The target is an immunity 53 family protein from Cytophagales: MNDQDTKNINILQWLQEWYQSQCNGDWEHQYGISINTLDNLGWDLKIDIYNTELEGLEIDYQVVEVNENDWYGFKADRYKYEAFGDPTKLETLIKKFKEIVESISISE

The starting binder is this minibinder: NEQERVIEEIVDILREYASEEELERLRRAARKESAEDLRILREAVRAYVRGEYAAISSEGKRLMRQVLYGAFSGMSDLRENIRRRRQ

Predicted structure:
Amino acid sequence: MNDQDTKNINILQWLQEWYQSQCNGDWEHQYGISINTLDNLGWDLKIDIYNTELEGLEIDYQVVEVNENDWYGFKADRYKYEAFGDPTKLETLIKKFKEIVESISISE
Amino acid sequence: NEQERVIEEIVDILREYASEEELERLRRAARKESAEDLRILREAVRAYVRGEYAAISSEGKRLMRQVLYGAFSGMSDLRENIRRRRQ
């Protein structure tokens, strides 16, 4: 049983723990997590990844769109993970981030 | 050409709200789109800056998702910059 299987039941708790793990007396004074809404309906999730285990990560912007009510997208530019989605996608955006973090941890 | 002209019109609309790095990313993303789609995007961007969100067509919203969301660091920050300037 790995850590992913044990903690897969509450994505908000996972995000809280990830954030806490980045706090070292310095990072949290310049960097962080923001969740905002979009004028055109949806979510804008930003997570700073500079000086984390994800530093240097590059993901070209990708959009997964079924229709105007069922879509999300994400990207990373070495400094920031950023994701967007329709109003129903907040959990999905955080889960995508978790998948990325865990893929790096497993490949350690 | 017309594609590049429309791209620069879009850039000009957004210039005071975005960094040069964001604008260059916008140009690169926009070059993947046809001039016809860019004209639709231009009108969407004009409406967006004016706060006329209901006027943005479904296709305009789709093009914003394809082109703008990839280029900008935080669309909510863009919204706030625009609102601040309108006061």

All structures and binding outcomes here are computed predictions, with no experimental measurement behind them.

Does mutating the binder's Tyr69 to Phe and Ala71 to Lys strengthen or weaken the modelled complex? It weakens it. In the starting design, which serves as the template, Tyr69 in helix 4 rests against the target's Leu38, Tyr61, Trp71 and Phe84, while nearby Ala71 makes no lasting contact. The mutant cannot be placed reliably on the target, so it is unclear whether the lost hydroxyl or the added charge matters.

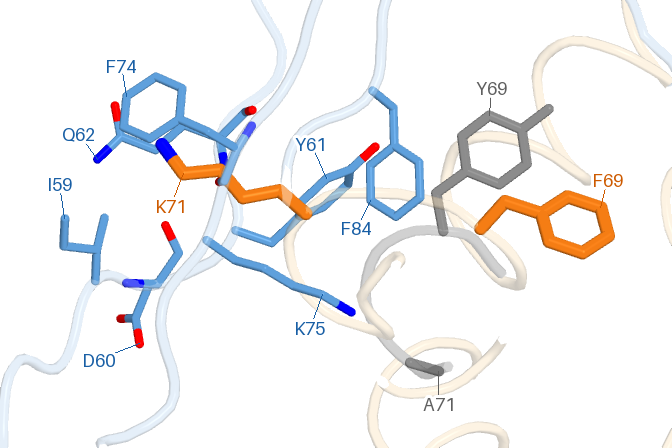
Tyr69 to Phe and Ala71 to Lys are overlaid on the template's pose near the target's Tyr61, Lys75 and Phe84, with old side chains gray, new ones orange and target residues blue. Each close-up shows one of several predicted models, with close polar atoms joined by dashes; the text goes by what most predictions agree on, which may be fewer bonds.

Is predicted binding diminished in the Arg79 to Glu mutant? No, it is greatly enhanced, and this mutant becomes the template. Arg79, in helix 5, formed a salt bridge with the target's Asp39 and a hydrogen bond to the Thr37 backbone. Glu79 instead lies against the target's Leu38 and Asp39 and hydrogen-bonds to the backbone of Asp39 and Asn40, while the binder's Tyr48 and Tyr53 gain contact with Asn40. A carboxylate is a good acceptor for backbone NH groups, and that fit probably outweighs the repulsion from Asp39.

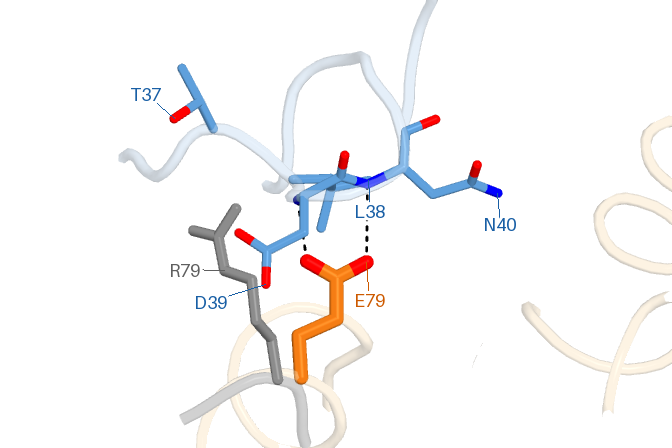
Arg79 to Glu is shown beside the target's Thr37, Leu38, Asp39 and Asn40.

Might the Asp77 to Glu mutant be expected to bind more poorly? No, binding should be similar, and the template stays. Asp77, in helix 5, makes a salt bridge with the target's Lys46, which the longer Glu only grazes. That ion pair seems to contribute little here.

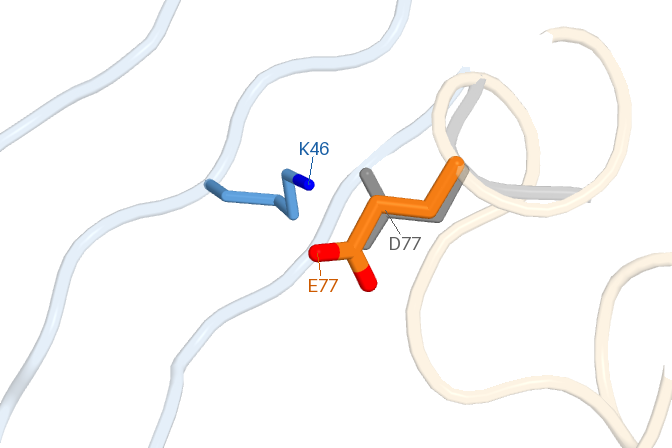
Asp77 to Glu is shown with the target's Lys46.

With Gln66 to Glu and Tyr69 to Lys, is the mutant predicted to bind more tightly than the template? No, far less tightly. In helix 4, Gln66 only brushed the target's Tyr61 and Val63, whereas Tyr69 pressed against Trp71 and Phe84. No dependable pose emerges for the mutant. Putting a charge on that aromatic patch is plausibly costly, though Glu66 may contribute too.

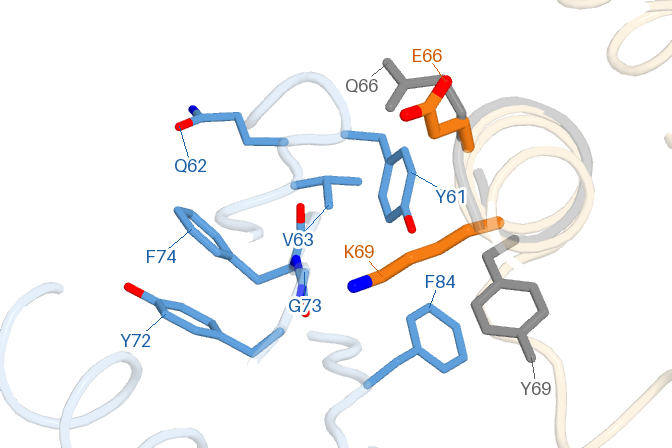
Gln66 to Glu and Tyr69 to Lys are overlaid on the template's pose near the target's Tyr61, Val63 and Phe84.

Does Gln66 to Arg enhance predicted binding? No, it is essentially unaltered, and the template stays. Gln66 skims the target's Tyr61 and Val63, and Arg skims only Tyr61, so its positive charge finds no partner.

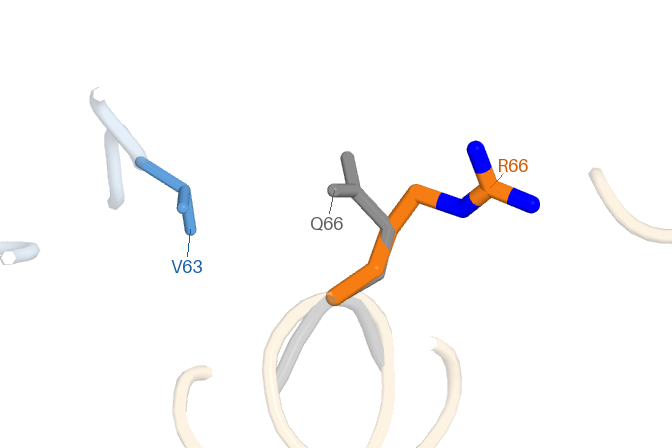
Gln66 to Arg is shown with the target's Val63.

Is the pairing of Gln66 to Trp with Gly70 to Val predicted to strengthen or weaken binding? It is predicted to weaken it, even though both helix 4 positions gain contacts. Trp66 lies against the target's Val63 and Glu65 and hydrogen-bonds to the latter. Val70 keeps glycine's backbone hydrogen bond to the target's Lys75 and now meets Tyr61. Either larger side chain could be crowding the interface.

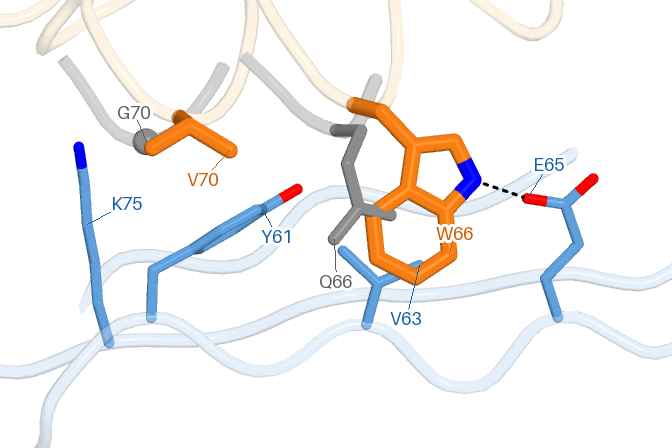
Gln66 to Trp and Gly70 to Val are shown among the target's Tyr61, Val63, Glu65 and Lys75.

Do Tyr69 to Phe and Ser76 to Gly strengthen or weaken the computed complex? They weaken it greatly. Phe69 retains the contacts with the target's Trp71 and Phe84 and adds Leu38, Leu41 and Tyr61. In helix 5, however, Ser76 sat against the target's Asn36 and Asp44 and gave Asp44 a side-chain hydrogen bond, and Gly keeps only the backbone bond. Losing that hydroxyl, along with glycine's poor helix propensity, could explain the drop, but Phe69 may share the cost.

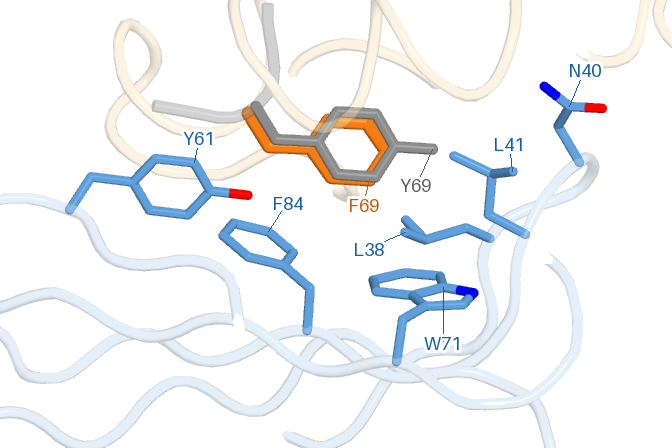
Tyr69 to Phe is shown among the target's Leu38, Leu41, Tyr61, Trp71 and Phe84.

Is predicted binding diminished by Phe72 to Ile together with Asp77 to Glu? No, it is enhanced, and both mutations enter the template. Residue 72, in the loop between helices 4 and 5, makes the same backbone hydrogen bond to the target's Lys75 either way. Glu77 keeps the salt bridge to the target's Lys46, though it comes near the like-charged Asp44. The binder's Met75 gains a backbone bond to the target's Glu82, and Tyr69 regains Leu38. Since Glu77 alone made little difference, Ile72 may be settling the loop, by itself or jointly with it.

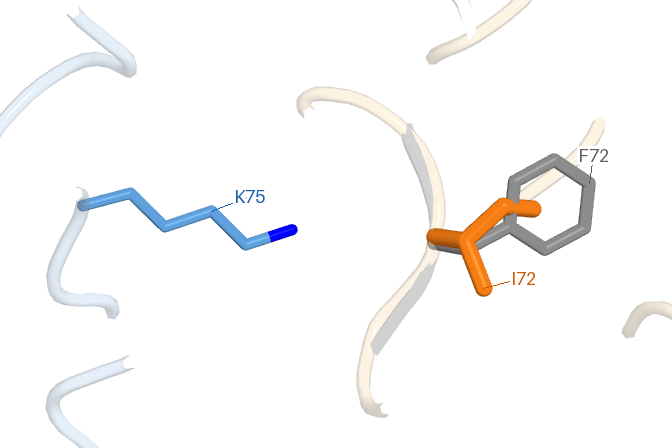
Phe72 to Ile is shown with the target's Lys75.

Might a mutant carrying Gln66 to Leu and Glu79 to Arg be expected to bind more poorly? Yes, much poorer binding is expected. Leu66 loosens the contact that Gln66 now makes with the target's Val63. Arg79 recovers its salt bridge to the target's Asp39 but gives up the bond to that residue's backbone, and the binder's Ser76 loses its side-chain bond to Asp44. This reverses the earlier favorable mutation at 79, making Arg the likelier cause.

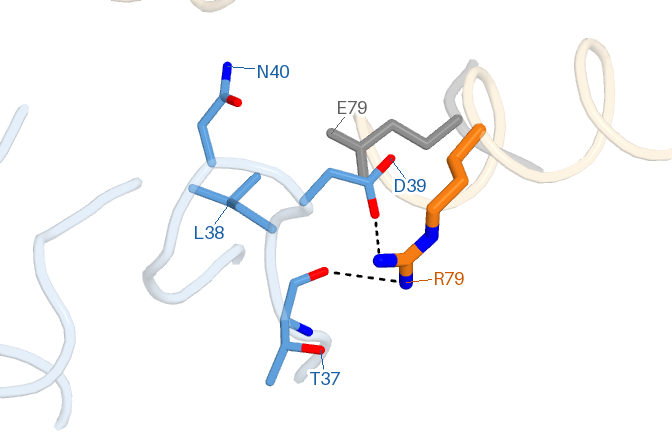
Glu79 to Arg is shown beside the target's Thr37, Leu38, Asp39 and Asn40.

Does the Tyr69 to Met mutant bind more tightly than the template in the model? No, less tightly. Met still reaches the target's Trp71 and Phe84 and keeps the backbone bond to Lys75, but it loses Leu38. The bond from the binder's Met75 to the target's Glu82 also goes. A flexible chain seems to fit this hydrophobic patch less well than the tyrosine ring.

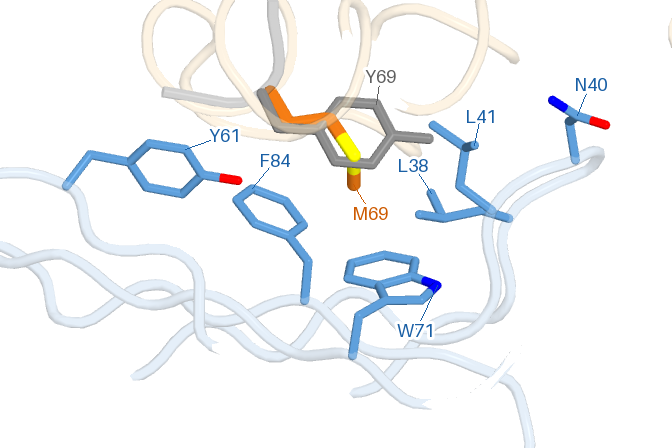
Tyr69 to Met is shown among the target's Leu38, Tyr61, Trp71 and Phe84.

Do Arg65 to Gln and Gln66 to Ala enhance predicted binding? No, they reduce it. At position 65 in helix 4, Gln preserves the backbone bond to the target's Tyr61 and the contact with Trp71, but cannot replace the salt bridge to the target's Glu65. Ala66 falls short of Val63, and the binder's Gly74 and Met75 lose their backbone bonds to Glu82. The missing salt bridge is a reasonable explanation, although the two mutations are not separated.

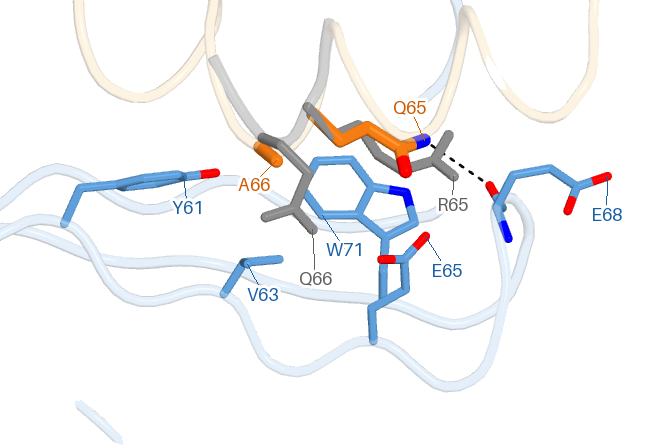
Arg65 to Gln and Gln66 to Ala are shown near the target's Tyr61, Val63, Glu65 and Trp71.

On the present template, is Gln66 to Arg predicted to strengthen or weaken binding? Neither; it stays about the same, and Gln is kept. Arg66 trades the contact with the target's Val63 for a glancing one with Tyr61, while the binder's Arg62 settles against the target's Glu65. The Val63 contact appears dispensable.

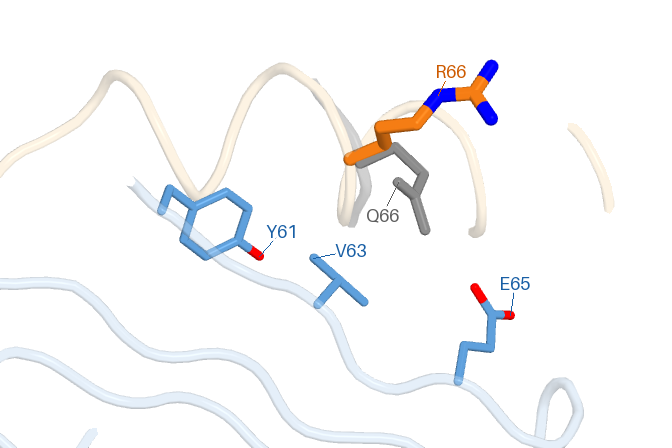
Gln66 to Arg is shown near the target's Tyr61, Val63 and Glu65.

Does Ala29 to Leu strengthen or weaken the predicted complex? It does neither, and Ala is kept. This position is in helix 2, where neither side chain makes sustained contact with the target.

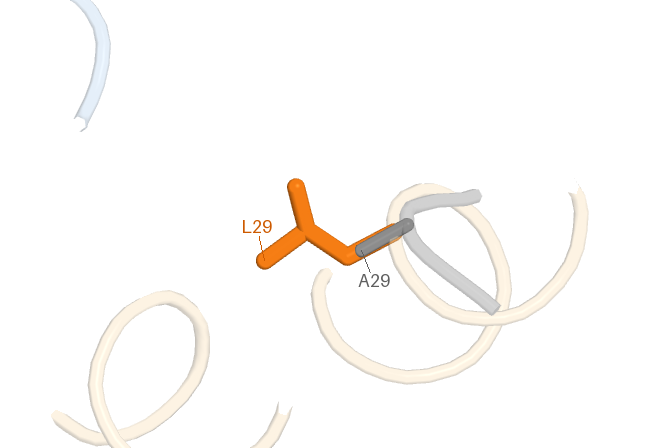
Ala29 to Leu is shown, with no target residue close enough to draw.

Is computed binding diminished by Met75 to Tyr with Glu79 to Asn? Yes, it is diminished. In helix 5, Tyr75 keeps methionine's contacts with the target's Glu82 and Phe84 and adds Leu38. Asn79 still bonds to the target's Asp39 backbone and replaces the charge repulsion with another hydrogen bond. These changes look favorable and do not explain the result. Losses elsewhere may matter, including the bond from the binder's Ser76 to the target's Lys46 and the contact of its Arg83 with Asp39.

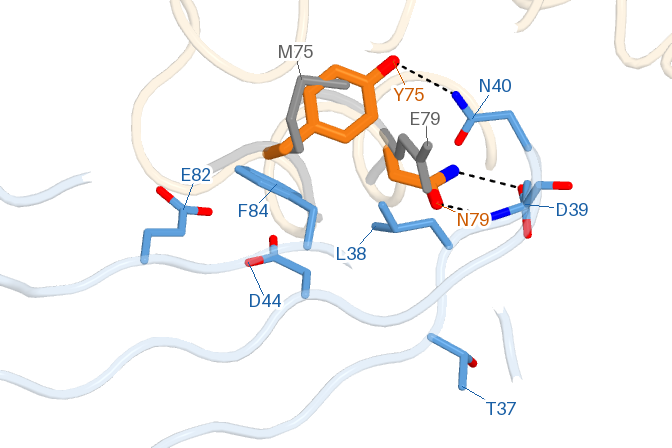
Met75 to Tyr and Glu79 to Asn are shown near the target's Leu38, Asp39, Glu82 and Phe84.

Might Tyr69 to Trp with Glu79 to Leu be expected to give poorer binding? Yes, far poorer binding is expected. Trp69 holds on to the target's Trp71 but loses Leu38, Phe84 and the backbone bond to Lys75, suggesting that the larger ring fits badly. Leu79 still lies against the target's Leu38 and Asp39, but its side chain cannot hydrogen-bond. Either loss could account for the drop.

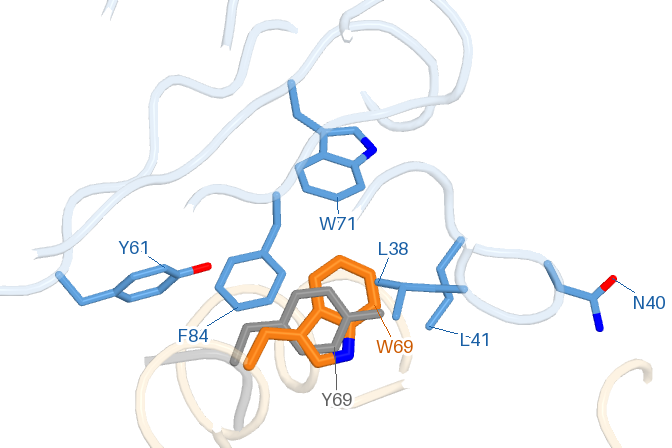
Tyr69 to Trp is shown among the target's Leu38, Tyr61, Trp71 and Phe84.

With Arg62 to Met and Glu79 to Val, should the mutant bind more tightly than the template? No, it is predicted to bind far less tightly. Residue 62, in helix 4, only grazes the target's Glu65 as either Arg or Met. The short, nonpolar Val79 hardly reaches the target's Leu38 and Asp39 and loses the bond to the Asp39 backbone. The larger change in contacts points to position 79, without clearing Met62.

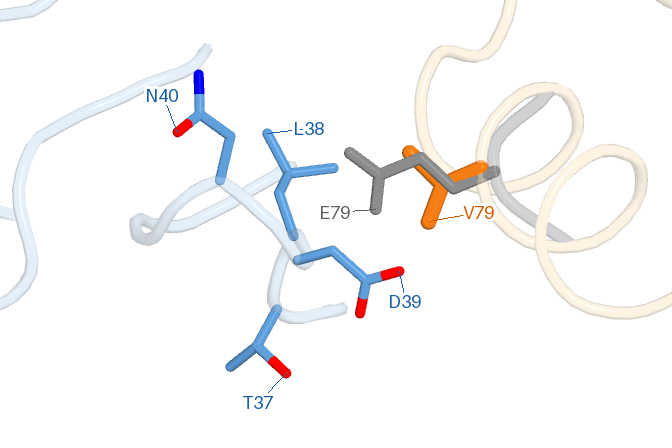
Glu79 to Val is shown beside the target's Thr37, Leu38, Asp39 and Asn40.

Do Glu22 to Asp and Leu78 to Phe enhance predicted binding? Yes, they enhance it, and both join the template. Neither position, in helices 2 and 5 respectively, has a steady contact with the target before or after. The binder's Ser76 and Arg83 even lose some packing against the target's Asp44 and Asp39. The contacts do not explain the gain, which might come from the binder's own fold.

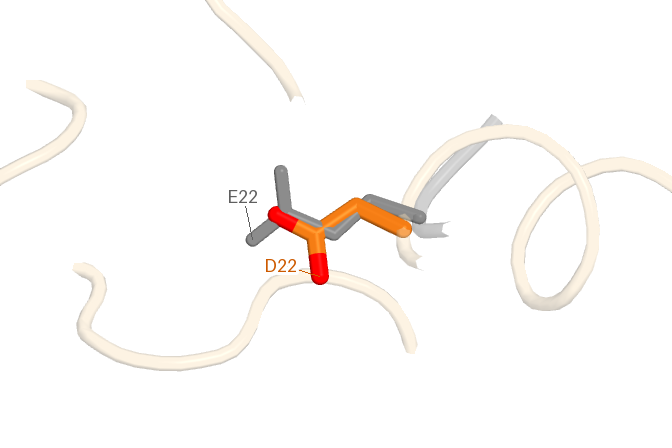
Glu22 to Asp is shown, with no target residue close enough to draw.

Is Gly70 to Val, on its own, predicted to strengthen or weaken binding? It is predicted to weaken it greatly. Val keeps the backbone bond to the target's Lys75 and pushes against Tyr61, while the binder's Gln66 loses contact with Val63. There seems to be too little room for a branched side chain here, which could also explain the earlier mutant pairing Val70 with Trp66.

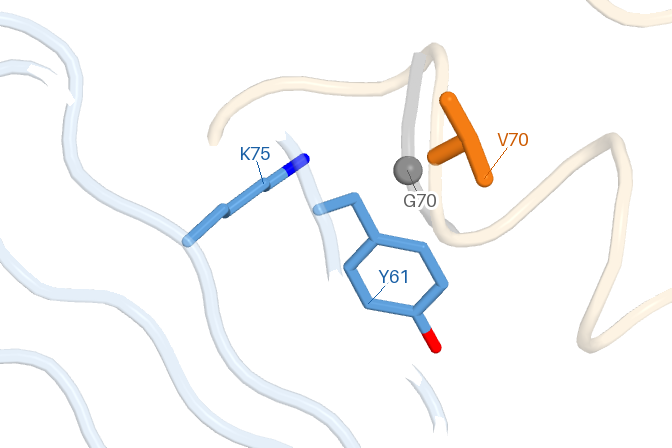
Gly70 to Val is shown with the target's Tyr61 and Lys75.

Do Ala47 to Leu and Arg85 to Lys strengthen or weaken the modelled complex? They do neither, and the template stays. These positions, in helices 3 and 5, make no persistent contact with the target in either form. The binder's Ser76 and Arg83 regain their packing on the target's Asp44 and Asp39, with no evident benefit.

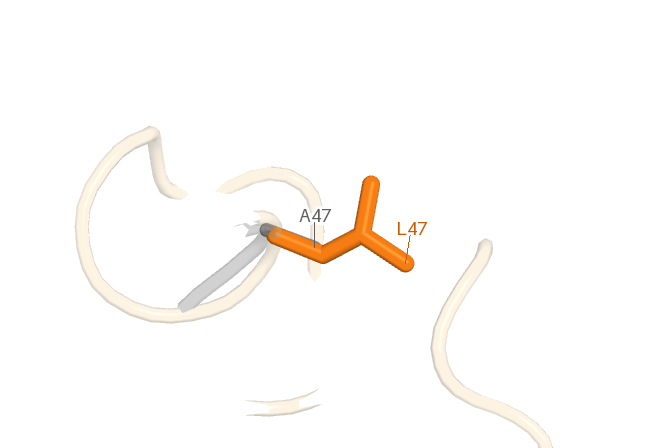
Ala47 to Leu is shown, with no target residue close enough to draw.

The best design overall carries Glu22 to Asp, Phe72 to Ile, Asp77 to Glu, Leu78 to Phe and Arg79 to Glu. It has a confidently modelled interface and is predicted to bind far better than the starting design.

Its sequence is: NEQERVIEEIVDILREYASEEDLERLRRAARKESAEDLRILREAVRAYVRGEYAAISSEGKRLMRQVLYGAISGMSEFEENIRRRRQ

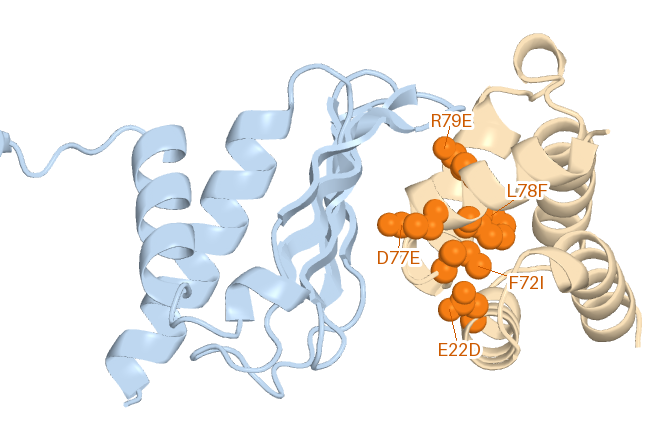
The final complex is shown with the target pale blue, the binder pale orange and the side chains that differ from the start as orange spheres.

Against this target, the predictions favor a binder that combines hydrophobic packing with well-placed hydrogen bonds, chiefly from helices 4 and 5 and the loop between them. They favor Tyr at binder position 69, against the target's Leu38, Trp71 and Phe84, and Gly at 70, beside the target's Tyr61. At 79 they favor Glu, which bonds to the target's Asp39 backbone despite the like charge. On evidence from paired mutations, they also favor Arg65 for its salt bridge to the target's Glu65, and Ser76 for its bonds to Asn36, Asp44 and Lys46. The best design holds the target's Lys75 and Glu82 through backbone bonds from binder residues 69, 70, 72, 74 and 75. It also includes Ile72 with Glu77 and Asp22 with Phe78, each favored as a pair.

The clearest things to avoid are Arg at 79, Val at 70 and Met at 69. Every double mutant with Phe, Lys or Trp at 69, or with Asn, Leu or Val at 79, is also predicted to bind more weakly. Positions 29, 47 and 85 tolerate the mutations tried, as 66 tolerates Arg. An added contact or salt bridge is not in itself a sign of better predicted binding.